Client: How does a binder cover a surface where greasy side chains lie right beside charged ones? That is the problem at this site on the ribosomal processing cysteine protease Prp from Negativicoccus succinicivorans.

Target sequence: MILVETQVTDGFCTGFSVNGHADYAEHGSDIVCAAVSAVTLTTAGGLKEVAKFRGHYETQSGMLTVQLTDAPDARSQLLIETMLNGLRQIQAQYPERLTIRERRR

Starting nanobody, numbered sequentially along the chain: QVQLVESGGGVVQPGRSLRLSCAASGFTSDDYVMGWYRQAPGKQRELVAYILSSLGTIRYADSVKGRFTISRDNSKNTMYLQMNSLKPEDTAVYYCARVDLSGPDLQYWGQGTQVTVSS

Consultant: It has to bury nonpolar surface without stranding charges. The target presents A74, Q77, L78 and E81 on a helical stretch, and F12 and E102 on strands. All structures and binding effects here are computed estimates, untested by experiment. Each trial changes the best nanobody so far, the parent sequence.

Client: The first trial is Y50→D/L52→D, in CDR2. Y50 touches target F12 and Q77 and hydrogen-bonds to E81; L52 touches target L78 and E81. Is the variant stronger or weaker?

Consultant: Far weaker, by prediction, with no reliable bound arrangement. Two carboxylates probably sacrifice packing and repel target E81.

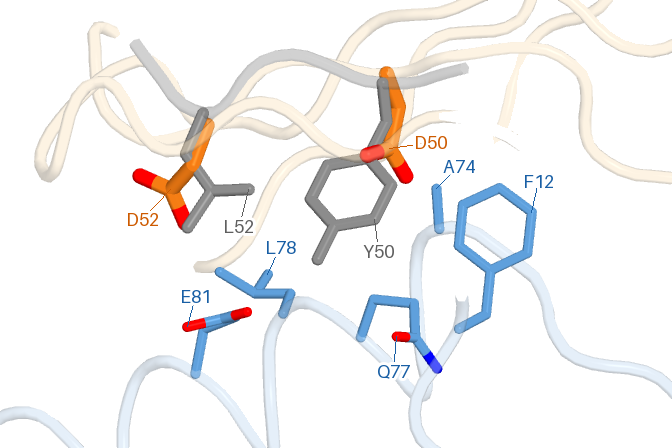
Y50→D/L52→D overlaid on the parent pose near target F12, L78 and E81, with old side chains gray, new ones orange and target residues blue. Throughout, dashed lines are the polar contacts of just the one model drawn; the text counts only contacts that most of the models share.

Client: Good or bad for binding: Y50→N alone, replacing the ring against target F12 and Q77?

Consultant: Very bad, in the model, which finds no convincing pose. Asparagine is neutral, so losing the large side chain seems damaging even without added charge.

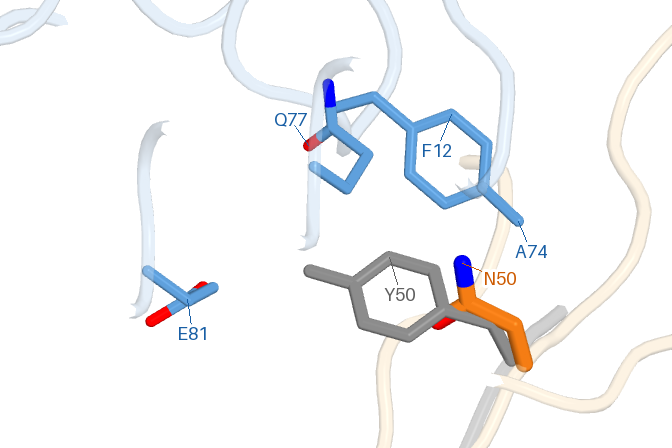
Y50→N overlaid on the parent pose near target F12, Q77 and E81.

Client: Y50→T/L52→K/V99→Y/L106→S reaches into CDR3, where V99 touches target A74 and R75, and L106 touches R75. Is it correct that this outperforms the parent sequence?

Consultant: Incorrect; it is predicted to underperform badly, with no settled placement. Shrinking binder position 50 could be enough, though the changes are not separated.

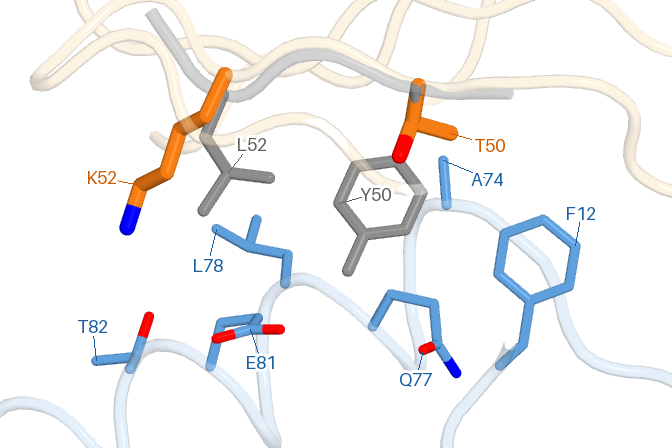
Y50→T/L52→K overlaid on the parent pose near target F12, L78 and E81.

Client: V33 in CDR1 rests against target L78. Is V33→F a stronger binder?

Consultant: Yes, predicted stronger, and it becomes the parent sequence. F33 reaches target A74 as well as L78, while binder Y50 gains a hydrogen bond to target Q77 and binder V99 shifts from target R75 to L78. The larger ring probably covers this nonpolar patch more fully.

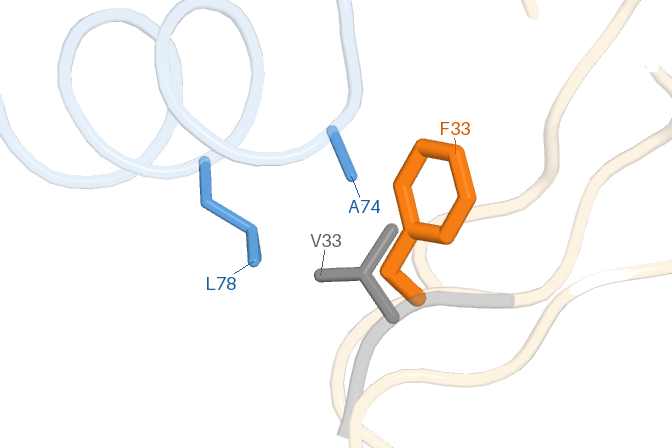
V33→F beside target A74 and L78.

Client: F33→N/Q107→I replaces that ring and a CDR3 glutamine that grazes target A74. How well does it bind?

Consultant: Less well than before, the model suggests. N33 only brushes target L78, as I107 does target D73, and binder R59 loses its salt bridge to target E102. A small polar amide likely suits the patch poorly.

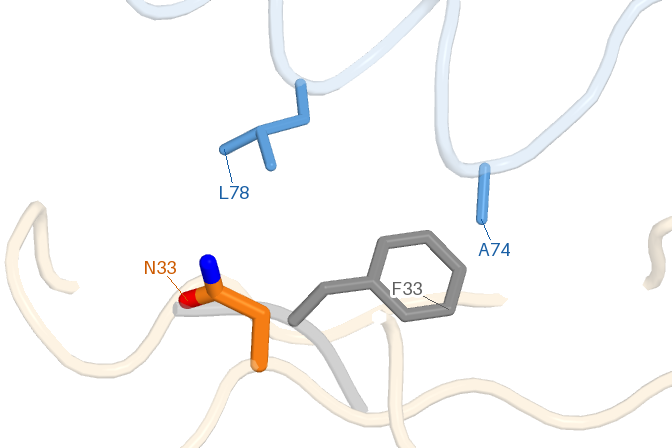
F33→N beside target A74 and L78.

Client: F33→L/Y50→K/R59→N/Q107→L includes CDR2's R59, which lies against target F12 and forms salt bridges with E81 and E102. Stronger or weaker?

Consultant: Much weaker, as computed, and its position is uncertain. Removing two aromatic rings and the arginine plausibly costs both packing and charge pairing.

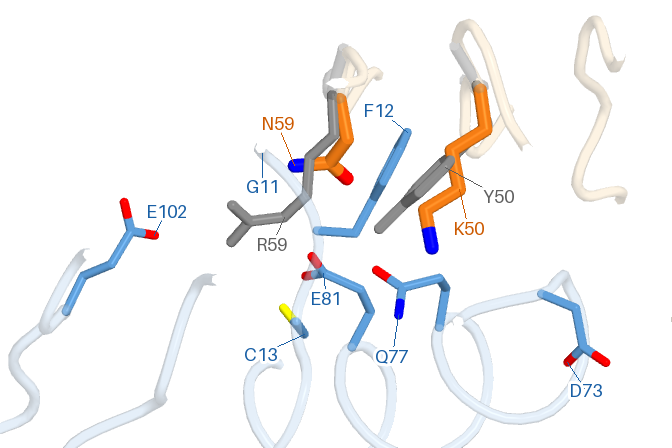
R59→N/Y50→K overlaid on the parent pose near target F12, E81 and E102.

Client: Good or bad: L52→V, shortening the side chain on target L78 and E81?

Consultant: Neither, by prediction, so the parent sequence stays. V52 keeps target L78, while binder Y50 and T57 now press against target E81, perhaps making up the difference.

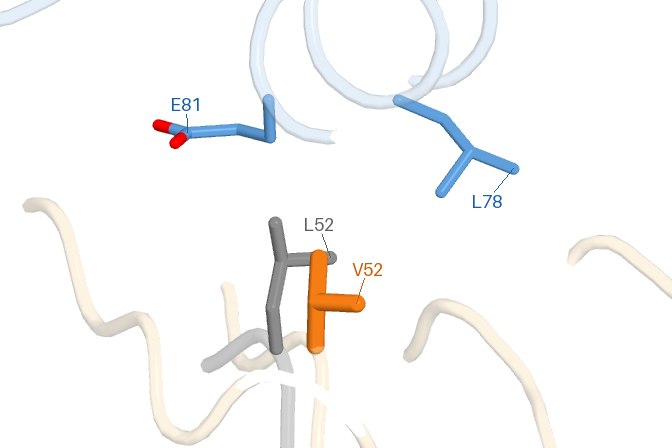
L52→V beside target L78 and E81.

Client: F33→A/Q107→L replaces the ring on target A74 and L78 and the glutamine skimming A74. Does it outperform the parent sequence?

Consultant: No, it is expected to underperform. A33 retains only target L78, and L107 meets target R75. Again, a smaller residue 33 probably leaves the helix less well covered.

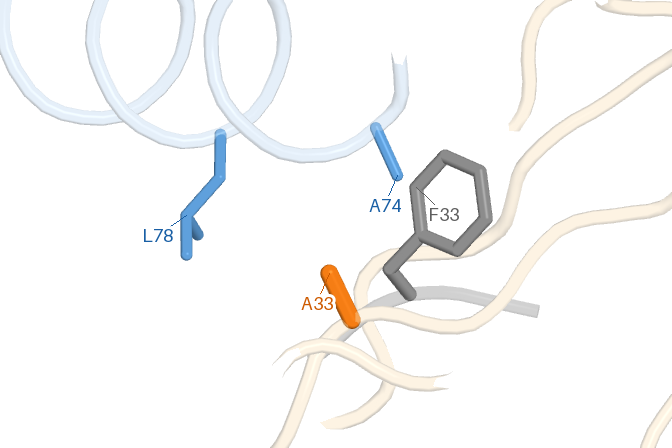
F33→A beside target A74 and L78.

Client: In F33→W/R59→F/V99→F/Q107→L, the outgoing F33 and V99 share target L78, and R59 pairs with the target's glutamates. Is this stronger?

Consultant: No, predicted far weaker, with no dependable pose. Bigger rings may crowd the helix, and phenylalanine cannot replace arginine's salt bridges.

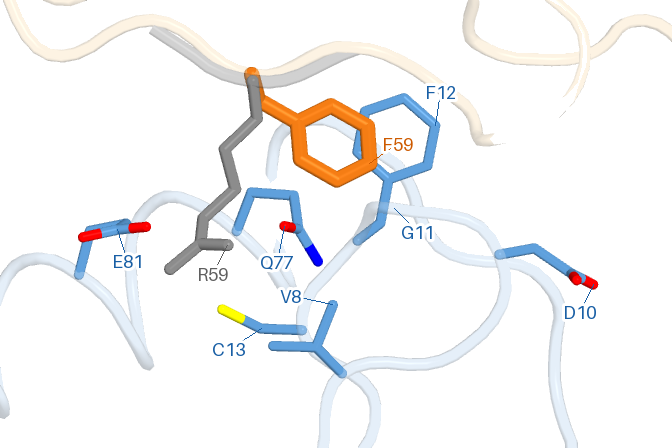
R59→F overlaid on the parent pose near target F12 and E81.

Client: Consider Y32→W/L52→I/T57→H/Q107→F. L52 sits on target L78 and E81, while Y32, T57 and Q107 just graze target L78, E81 and A74, respectively. How well does it bind?

Consultant: Probably far less well; the model cannot place it with confidence. Three bulkier rings at the rim may fit poorly, but the contacts single out no culprit.

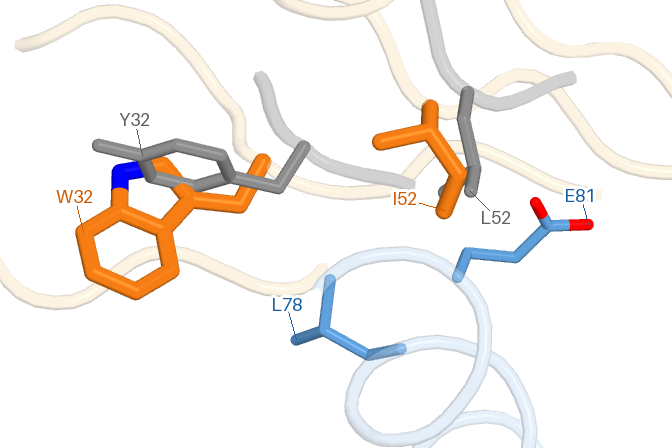
L52→I/Y32→W beside target L78 and E81.

Client: Y32→R/Y50→F/L55→Y/R59→G alters the hydrogen-bonding Y50, the salt-bridging R59, peripheral Y32, and CDR2's L55, which touches target N85. Stronger or weaker?

Consultant: Weaker, as modelled. R32 has no lasting contact. F50 still meets target F12 and Q77 but makes no hydrogen bonds, and G59 has no salt bridges. Those losses probably outweigh Y55's added packing and its hydrogen bond to target T82.

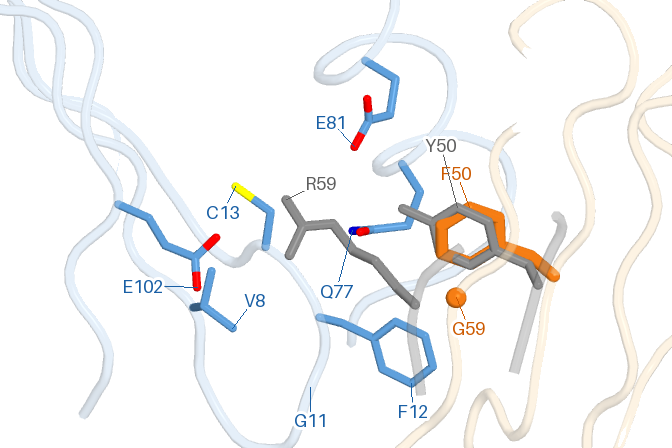
Y50→F/R59→G beside target F12, Q77, E81 and E102.

Client: Good or bad: L52→I/D105→E? L52 contacts target L78 and E81, while D105 in CDR3 has no steady partner.

Consultant: Good, by prediction, and both changes enter the parent sequence. I52 keeps the same partners, E105 still has none, and binder T57 settles against target E81. Isoleucine's branching may fit better, but the contacts do not establish which change helps.

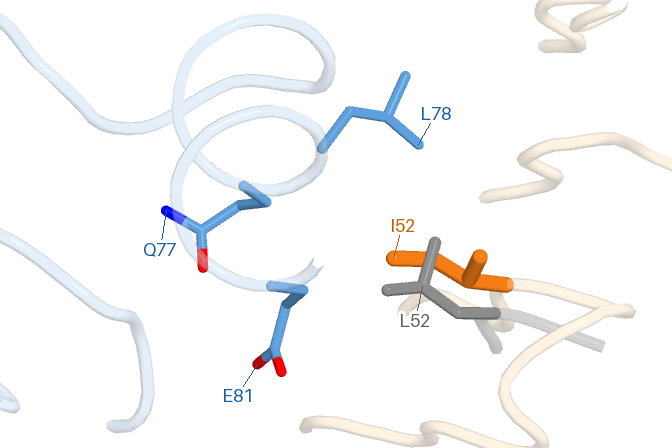
L52→I beside target Q77, L78 and E81.

Client: In Y32→I/S54→G/T57→V/Q107→E, the outgoing T57 touches target E81, Q107 grazes target A74, and Y32 and S54 make no consistent contact. Is it correct that this outperforms the parent sequence?

Consultant: Correct, it is predicted to, and all four carry forward. I32 in CDR1 now rests on target L78, V57 keeps target E81, and binder D62 gains a salt bridge to target R104. G54 and E107 make little or no contact. Extra nonpolar cover is a plausible reason, though no change is isolated.

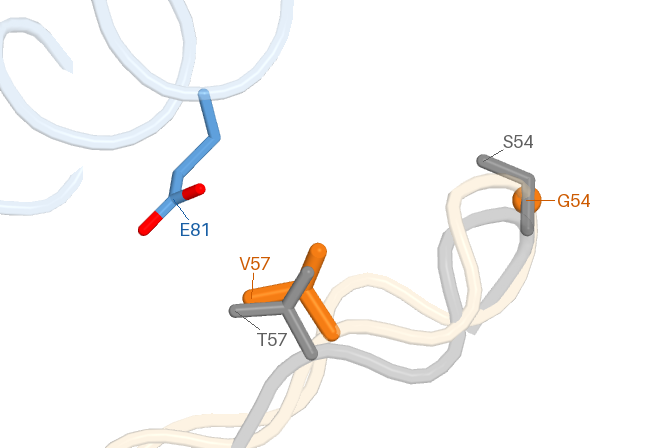
T57→V/S54→G beside target E81.

Client: Y50→F/I52→V/L55→I/R59→H replaces four residues that all contact target E81. Is it stronger?

Consultant: No, computed to be far weaker, without a trustworthy pose. The changes look mild, but together they probably deprive that glutamate of a hydrogen bond, a salt bridge and close packing.

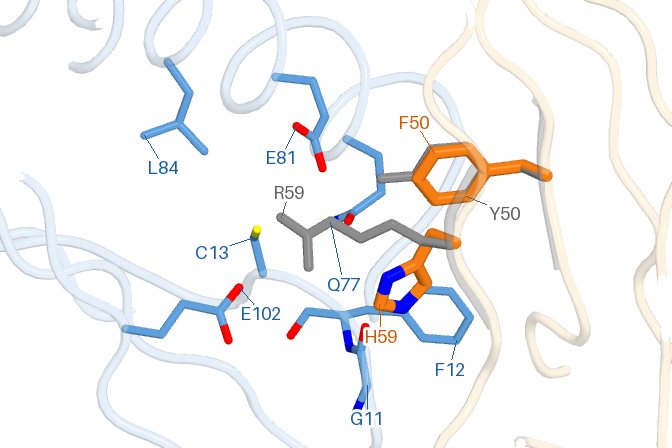
R59→H/Y50→F overlaid on the parent pose near target F12, Q77, E81 and E102.

Client: Binder I32 and I52 both touch target L78, and I52 also meets E81. After I32→W/I52→V, how well does it bind?

Consultant: Less well, the prediction says. W32 holds no steady contact, and V52 scarcely reaches either partner. Valine at 52 is tolerated in its earlier trial, so the cost may come from losing I32 or from the different surroundings.

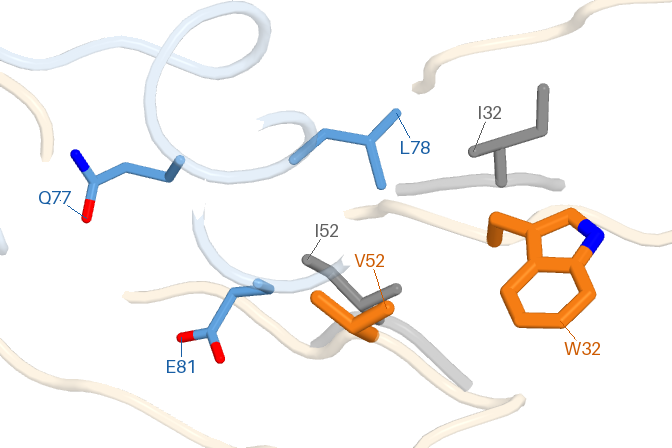
I52→V/I32→W beside target Q77, L78 and E81.

Client: Y50→L/R59→H replaces two residues that lie on target F12 and make polar bonds to E81. Stronger or weaker?

Consultant: Predicted weaker. L50 contacts target F12 and Q77 without hydrogen bonds. H59 keeps target F12 and hydrogen-bonds to E81, but both salt bridges go. Nonpolar bulk can apparently preserve the pose here without replacing the polar bonds.

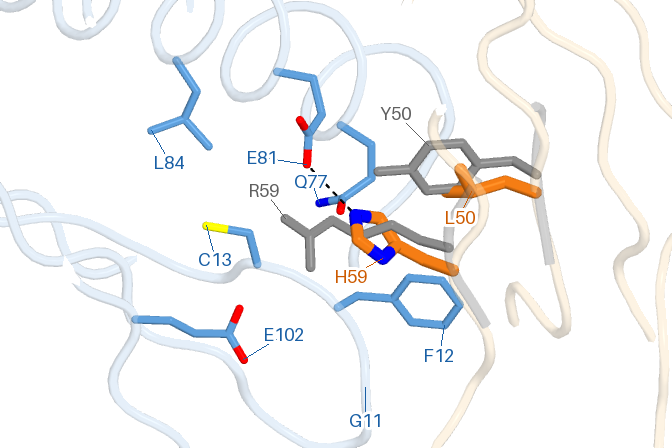
R59→H/Y50→L beside target F12, Q77, E81 and E102.

Client: Which design ranks best overall?

Consultant: The one carrying Y32→I/V33→F/L52→I/S54→G/T57→V/D105→E/Q107→E. It is predicted to bind far better than the start, with a confidently modelled interface.

Its sequence: QVQLVESGGGVVQPGRSLRLSCAASGFTSDDIFMGWYRQAPGKQRELVAYIISGLGVIRYADSVKGRFTISRDNSKNTMYLQMNSLKPEDTAVYYCARVDLSGPELEYWGQGTQVTVSS

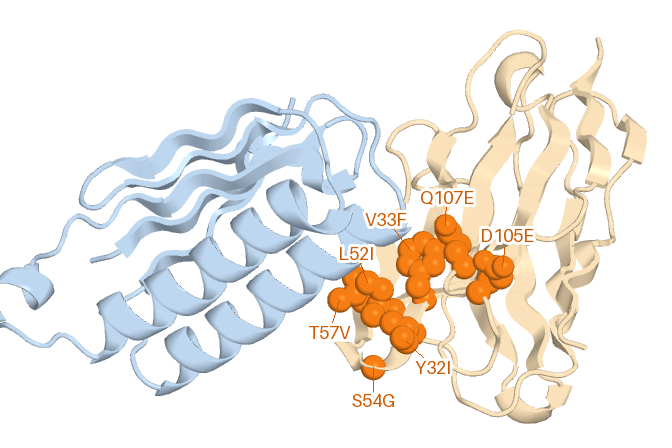
The whole final complex, with the target pale blue, the binder pale orange and side chains that differ from the start as orange spheres.

Client: So what does this target want from a binder?

Consultant: The predictions favor nonpolar cover around target A74 and L78. Phenylalanine at binder position 33 has the clearest support, joined by isoleucines at 32 and 52 and valine at 99.

Around target F12 and E81, they favor side chains that both pack and make polar bonds: binder Y50 hydrogen-bonds to target Q77 and E81, and binder R59 pairs with target E81 and E102. Binder L55 and V57 add packing nearby. The nanobody's framework residues Y37, L47, A61 and D62 also contact the target, though no trial varies them.

The predictions disfavor small residues at binder position 33, short polar ones at 50, and combinations that remove R59 or add several bulky rings at the rim.